Mutations in a nanobody designed against Terminal repeat-encoded protein

Target, Terminal repeat-encoded protein: MKGLIIMCLKDLIEDYINQDKEIIITVTSTKVIIEADYDVICLPKSKIDIDDLKAYVYGFNRFNIEQIVLKGVE

Starting nanobody, numbered sequentially along the chain: QVQLQESGGGLVQAGGSLRLSCAASGRTDDLLHMGWFRQAPGKEREFVATINLYSGGLYYTDSVKGRFTISRDNAKNTVYLQMNSLKPDDTAVYYCAANEWIIGRVDDAENYDYWGQGTQVTVSS

Computed backbone of the complex, before any changes:
């Protein structure tokens, strides 16, 4: 389940980047929130492989992702 | 079970200002967005503004940019809509709306699950 969901999220993030959208990703204690302009995806954190998401975003953070806001993980 | 209560509507002359408030009660811990839609007579409900309660992201429809400001209190249970430079075209019932989850656009009313009863704003010339 987590592996399929994270693959879909990566594809979606790549589509947003290809559309030249700014992306904000927020991880809270319960939620993963991905904002790209007016498009927002909010999923339960328990269904997402957070370490895989962070590793993927770190690679894109060198290119196009402007913000990661982590709440409830500090 | 979230309840939304608007306040602050009324009659104001064109060019004037008005501040709407929306208080959320019930199980509010998981609210993601709180915002405003409006409906004028004979028109469909339209998006005005919303705020992401986690990131602080602000979203406005083009016709209100520069005139309206959405904000929240520190408790994140109340949002405000400061409406400046009001025009007769702003006359509508203003509805507070909220969601906990979304896959889609923040300006789409179908993505909001909780709604207030609405407050009338009338702007006279």
């Amino acid at each position: 389940m987590k592996g399929l969901i994270i693959m879909c999220l990566k594809d979606l993030i790549e589509d947003y980047i290809n559309q030249d959208k700014e992306i904000i990703i927020t991880v809270t204690s319960t939620k993963v929130i991905i904002e790209a302009d007016y498009d927002v995806i909010c999923l339960p954190k328990s269904k997402i492989d957070i370490d895989d998401l962070k590793a993927y975003v770190y690679g894109f953070n060198r290119f196009n992702i402007e913000q990661i806001v982590l709440k409830g993980v500090e | 079970q979230v309840q939304l209560q608007e306040s602050g509507g009324g009659l104001v002359q064109a060019g004037g200002s008005l501040r709407l408030s929306c208080a959320a009660s019930g199980r509010t811990d998981d609210l993601l967005h709180m915002g405003w839609f409006r409906q004028a007579p004979g028109k469909e409900r339209e998006f005005v503004a919303t705020i992401n309660l986690y990131s602080g992201g602000l979203y406005y429809t083009d016709s209100v940019k520069g005139r309206f400001t959405i904000s929240r209190d520190n408790a994140k249970n109340t949002v405000y809509l400061q409406m400046n430079s009001l025009k007769p075209d702003d006359t509508a019932v203003y509805y507070c709306a909220a969601n906990e989850w979304i896959i889609g656009r923040v300006d789409d009313a179908e993505n909001y699950d909780y709604w207030g009863q609405g407050t009338q704003v009338t702007v006279s010339s």

All structures and changes in binding described here were computed, and none was measured.

The first candidate changed Gly104 to Ser in the binder's CDR3, where the glycine made a main-chain hydrogen bond with the backbone of target Val40. The result was a large predicted loss, and the starting design remained the running best. No reliable binding arrangement emerged, so the serine's contacts could not be assessed. Glycine takes up little room and permits unusual backbone angles, and either property may have helped the loop lie against the target strand.

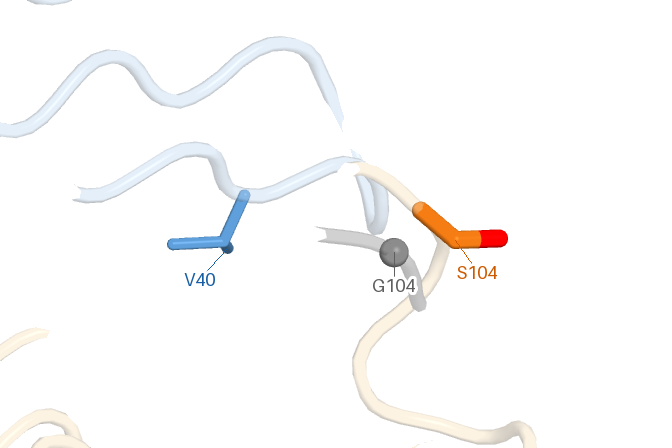
Binder Gly104 to Ser beside target Val40, with the old residue in gray, the new side chain in orange and target residues in blue. The close-ups each come from a single predicted structure, whose polar contacts are dashed; the text counts only contacts that most of the models share.

In CDR2, Tyr54 was mutated to Pro. The tyrosine had rested against target Thr28, Lys31 and Ile33. This candidate was predicted to bind better and became the running best. Proline kept the contacts with Thr28 and Ile33, and its backbone accepted a hydrogen bond from target Lys71. Although it no longer reached Lys31, that lysine now formed a salt bridge with binder Asp30 and touched binder Leu32, while Asp30 also hydrogen-bonded to target Thr30. Removing the bulky ring may have let CDR1 settle around the lysine, and proline may also have stiffened CDR2.

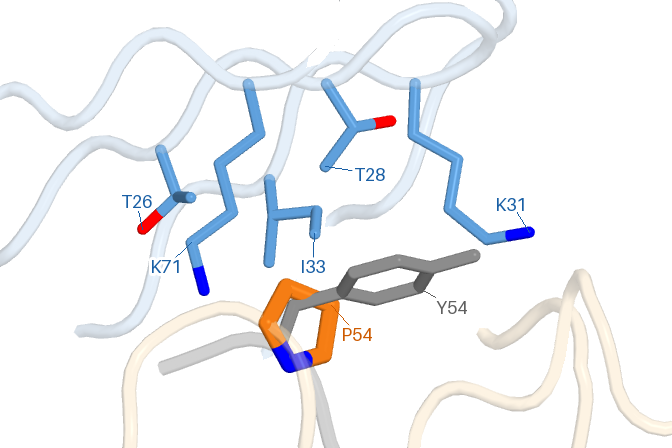
Binder Tyr54 to Pro, with target Thr26, Thr28, Lys31, Ile33 and Lys71.

The next mutation, Leu32 to Trp, replaced a CDR1 side chain that lay against target Lys31, Ile33 and Cys42. The modelled interaction became much weaker, and the leucine was retained. The complex could not be modelled with confidence. A rigid indole was probably too large for the space between these target residues.

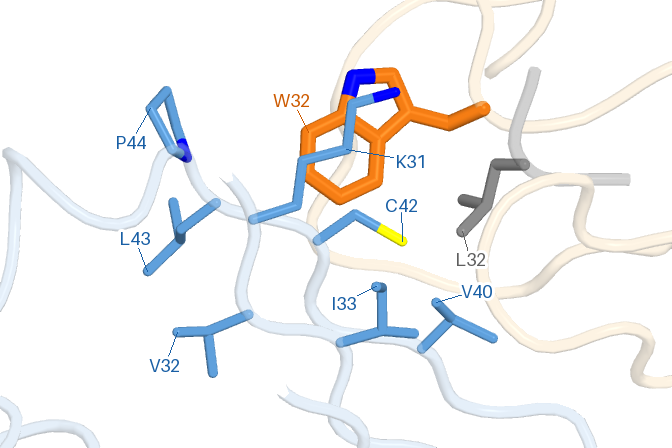
Binder Leu32 to Trp, with target Lys31, Val32, Ile33, Val40, Cys42, Leu43 and Pro44.

Another candidate changed Leu32 to Val, at the same site against target Lys31, Ile33 and Cys42. It gave a predicted gain and was carried forward, together with Pro54, as the running best. Valine touched the same target residues as leucine, so the contacts alone did not explain the gain. Taken with the tryptophan result, it suggested a tight, largely nonpolar site that a compact side chain could fill with less strain.

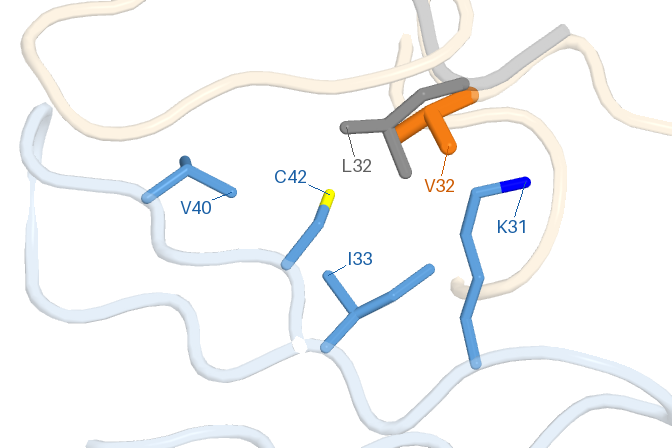
Binder Leu32 to Val, with target Lys31, Ile33, Val40 and Cys42.

Tyr59 of CDR2, which hydrogen-bonded to target Glu35 and leaned on target Tyr38, was replaced by Asn. Predicted binding was essentially unchanged, and the mutation was not adopted. The asparagine gave up both interactions but hydrogen-bonded to the backbone of target Asp37, and binder Phe47 came into contact with Tyr38. These replacements may have roughly offset what was lost.

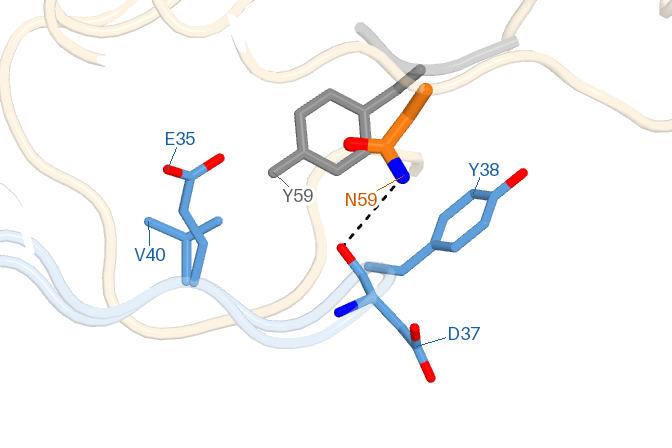
Binder Tyr59 to Asn, with target Glu35, Asp37, Tyr38 and Val40.

Gly104 to Met altered the CDR3 residue whose backbone paired with that of target Val40. The candidate scored far below the running best and was set aside. As with serine, the prediction offered no trustworthy placement of the binder. The similar outcomes for a small polar residue and a long nonpolar one suggested that the difficulty lay in having a side chain here at all.

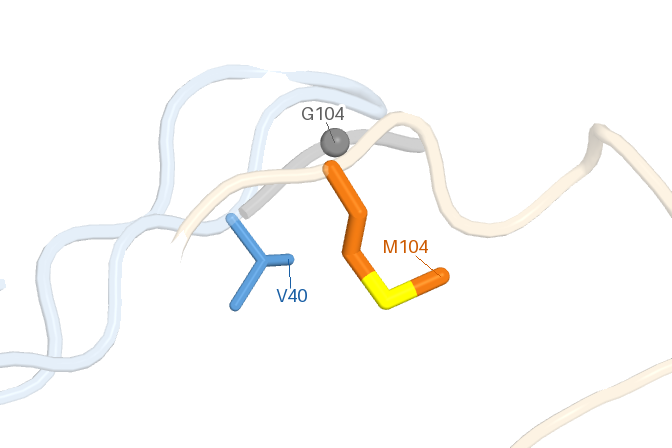
Binder Gly104 to Met beside target Val40.

Asn52 to Glu changed a CDR2 residue that sat against target Glu35 and hydrogen-bonded to it. This candidate was expected to be a weaker binder, so Asn52 stayed. The new carboxylate lay close to that of Glu35, and the hydrogen bond was gone. Exchanging a neutral donor for a like charge probably both removed an attraction and introduced a repulsion.

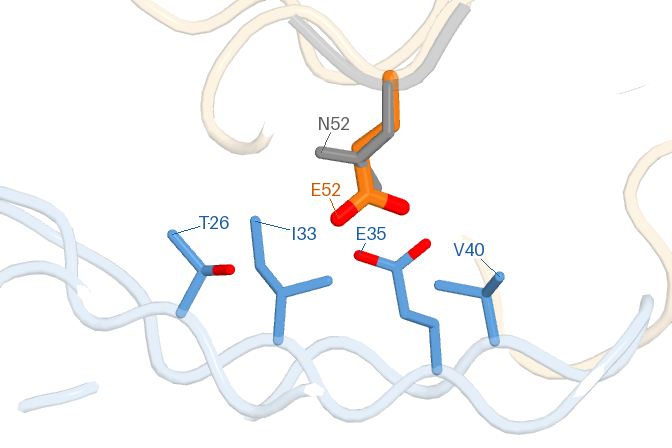
Binder Asn52 to Glu, with target Thr26, Ile33, Glu35 and Val40.

Farther along CDR2, Gly57 was mutated to Ser. The glycine had only grazed target Glu35. The modelled interaction grew stronger, and Ser57 joined Val32 and Pro54 in the running best. The serine formed a hydrogen bond with Glu35, which was already engaged by binder Asn52, Ser55 and Tyr59. A carboxylate can accept several hydrogen bonds, and the small hydroxyl apparently supplied another without crowding its neighbours.

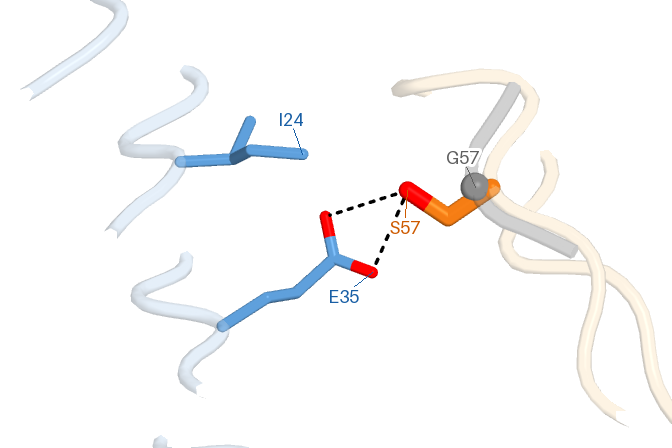
Binder Gly57 to Ser, with target Ile24 and Glu35.

In CDR3, Ile103 to Arg replaced a side chain in contact with target Ile41. The candidate scored about level with the running best, which kept its isoleucine. Arginine also lay against Ile41. Its aliphatic stem could plausibly stand in for the isoleucine while the charged tip remained in solvent, suggesting a fairly tolerant position.

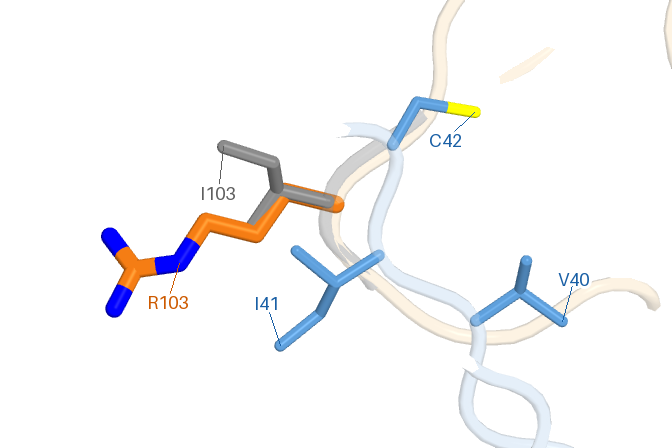
Binder Ile103 to Arg, with target Val40, Ile41 and Cys42.

Arg105, a CDR3 residue lying along target Tyr38, was changed to Lys. There was no appreciable predicted gain or loss, and Arg105 was retained. Lysine preserved the Tyr38 contact and reached target Asp39, with which it formed a salt bridge. The added bridge brought no evident benefit, perhaps because charge pairs near solvent often do little more than repay the cost of shedding their water.

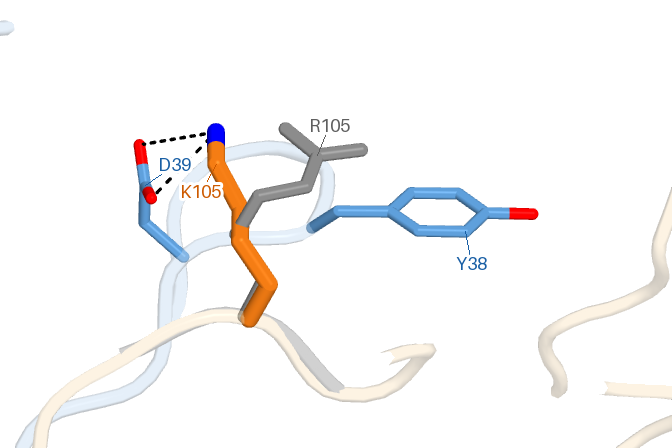
Binder Arg105 to Lys, with target Tyr38 and Asp39.

Ile102 to Arg changed a CDR3 residue whose side chain rested on target Val40 and whose main chain hydrogen-bonded to that of target Cys42. The candidate was predicted to bind far worse and was dropped. The backbone bond survived, but the Val40 contact disappeared, as did a backbone hydrogen bond between binder Glu100 and target Lys31. Unlike the neighbouring position 103, this site appeared to need a nonpolar side chain, and the long, charged arginine probably disturbed the adjoining part of the loop.

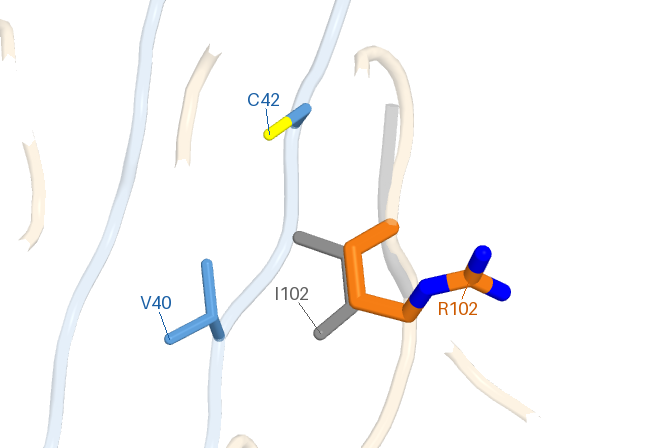
Binder Ile102 to Arg, with target Val40 and Cys42.

Ser55 of CDR2 was mutated to Asn. In the running best, this serine hydrogen-bonded to target Glu35 and, through its backbone, to target Lys71. A predicted loss followed, and the serine was kept. Asparagine still bonded to Glu35 and both touched and hydrogen-bonded to target Thr26, but the Lys71 bond was lost and binder Asn52 no longer sat snugly against Glu35. The larger side chain may have shifted the loop enough to outweigh its new contacts.

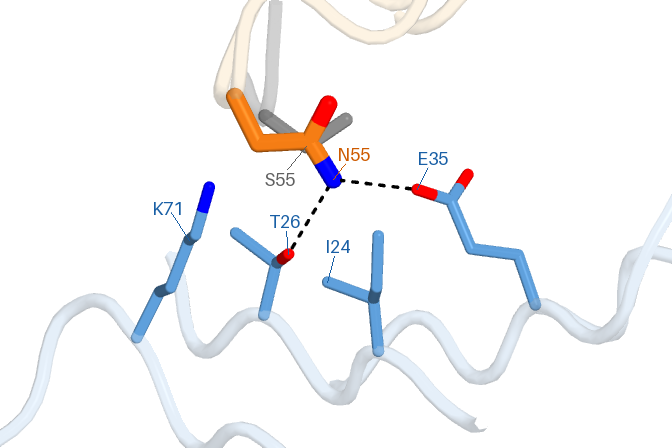
Binder Ser55 to Asn, with target Ile24, Thr26, Glu35 and Lys71.

Arg105 to Asp reversed the charge of the CDR3 residue that lay along target Tyr38. The modelled interaction weakened, and the running best was unchanged. Aspartate lost the Tyr38 contact and placed a negative charge near target Asp39. Since arginine and lysine had performed alike, the position seemed to suit a long, positive side chain, although the effects of length and charge could not be separated.

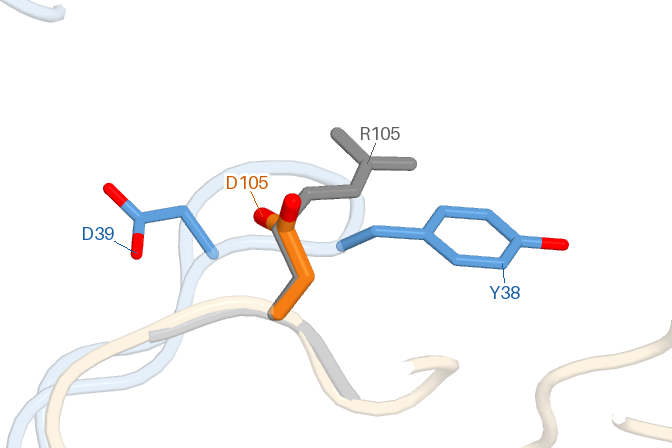
Binder Arg105 to Asp, with target Tyr38 and Asp39.

A further candidate carried Gly104 to Gln, again at the point where CDR3 paired with the backbone of target Val40. It was predicted to bind worse and was not kept, though the loss was smaller than with serine or methionine. The main-chain bond persisted, but binder His33 lost contact with target Val40, binder Ile103 with target Ile41, and binder Glu100 with target Lys31. Accommodating a side chain here seemed to loosen the surrounding interface. The contacts did not reveal why glutamine was better tolerated than the smaller serine.

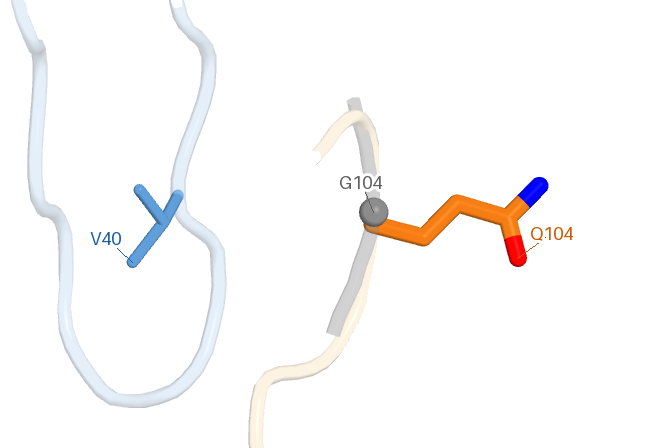
Binder Gly104 to Gln beside target Val40.

Ile102 to Tyr put an aromatic ring in place of the side chain that met target Val40, next to the backbone bond with target Cys42. This candidate scored below the running best, and the isoleucine remained. Tyrosine kept both interactions, yet binder His33 and Val106 each lost contact with Val40. The ring probably held these neighbours away from the valine. Preserving some nonpolar contact may explain why the predicted loss was milder than with arginine.

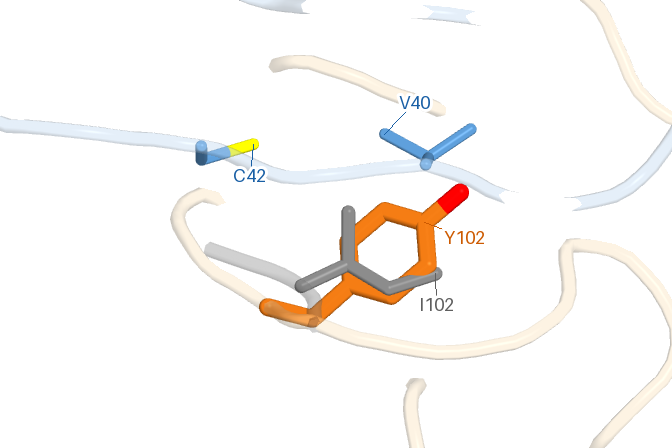
Binder Ile102 to Tyr, with target Val40 and Cys42.

In CDR1, His33, which also bordered target Val40, was changed to Trp. The outcome was a predicted loss, and the mutation was discarded. Tryptophan touched both Val40 and target Glu35, while binder Ser55 gained a contact with target Thr26 and binder Tyr59 a hydrogen bond to the backbone of target Asp37. However, binder Val32 lost contact with target Cys42, and the backbone bond from binder Glu100 to target Lys31 was broken. The larger ring may have tilted the binder toward its CDR2 side at the expense of more useful contacts.

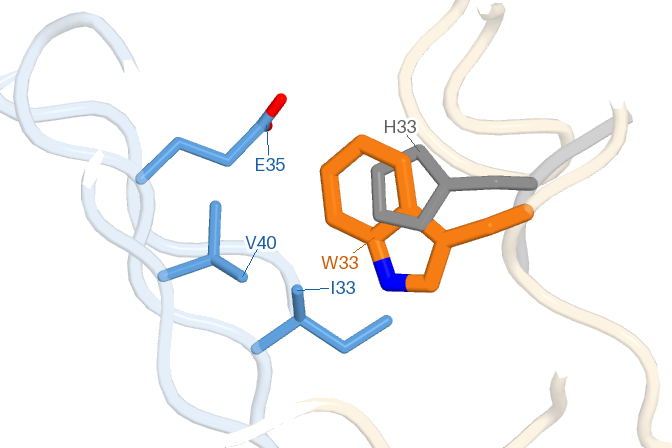
Binder His33 to Trp, with target Ile33, Glu35 and Val40.

Ser55 to Met replaced the CDR2 residue that hydrogen-bonded to target Glu35 and Lys71. The candidate was expected to be a much weaker binder and was not carried forward. Methionine lay against target Thr26 and Ile33 but made neither hydrogen bond. Asparagine, which had kept the Glu35 bond, had cost less, suggesting that this position needed a small donor more than it needed additional nonpolar contact.

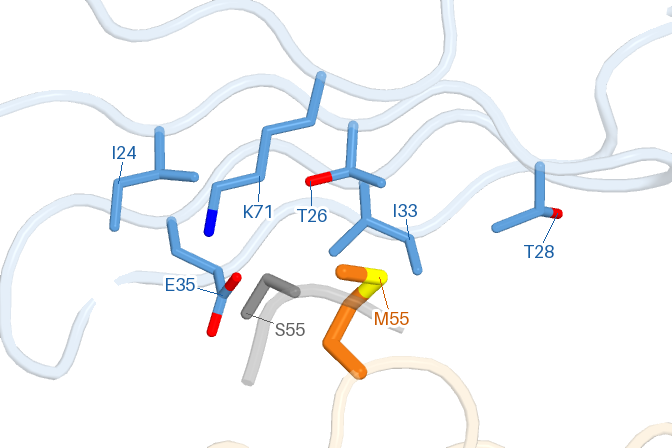
Binder Ser55 to Met, with target Ile24, Thr26, Thr28, Ile33, Glu35 and Lys71.

The best design overall combined Leu32 to Val, Tyr54 to Pro and Gly57 to Ser. It was predicted to bind far better than the starting nanobody, and its interface was modelled with confidence.

Final nanobody: QVQLQESGGGLVQAGGSLRLSCAASGRTDDLVHMGWFRQAPGKEREFVATINLPSGSLYYTDSVKGRFTISRDNAKNTVYLQMNSLKPDDTAVYYCAANEWIIGRVDDAENYDYWGQGTQVTVSS

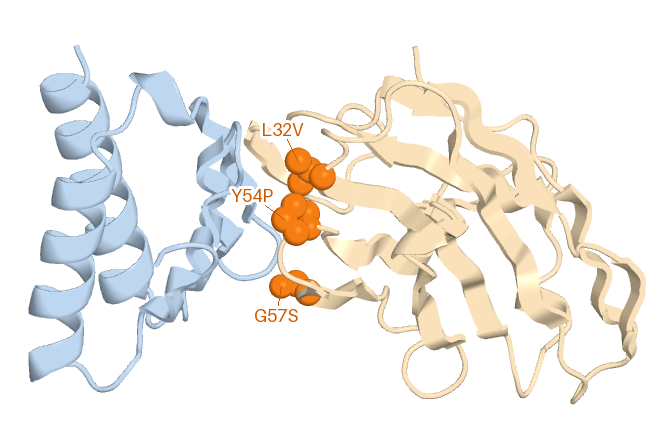
The final complex, with the target in pale blue, the binder in pale orange and the side chains that differ from the start as orange spheres.

The predictions favored a binder that paired the backbone of CDR3 residues 102, 104 and 106 with target Cys42, Val40 and Tyr38. Glycine was preferred at binder position 104 over every replacement tried. The nonpolar surface around target Ile33, Val40 and Cys42 was best met by side chains of modest size, namely binder Val32, His33, Pro54 and Ile102, with Pro54 apparently leaving room for binder Asp30 to pair with target Lys31. Binder Trp101, which covered target Lys31, Cys42, Leu43 and Pro44, was never varied.

Around target Glu35, the predictions favored compact, neutral hydrogen-bond donors, with Asn at binder position 52 and Ser at 55 and 57. There was more latitude at binder position 59 (Tyr or Asn), 103 (Ile or Arg) and 105 (Arg or Lys). They disfavored acidic residues facing target Glu35 or Asp39, larger aromatic rings at binder positions 32, 33 and 102, arginine at 102, and larger side chains at 55, even when these made new contacts.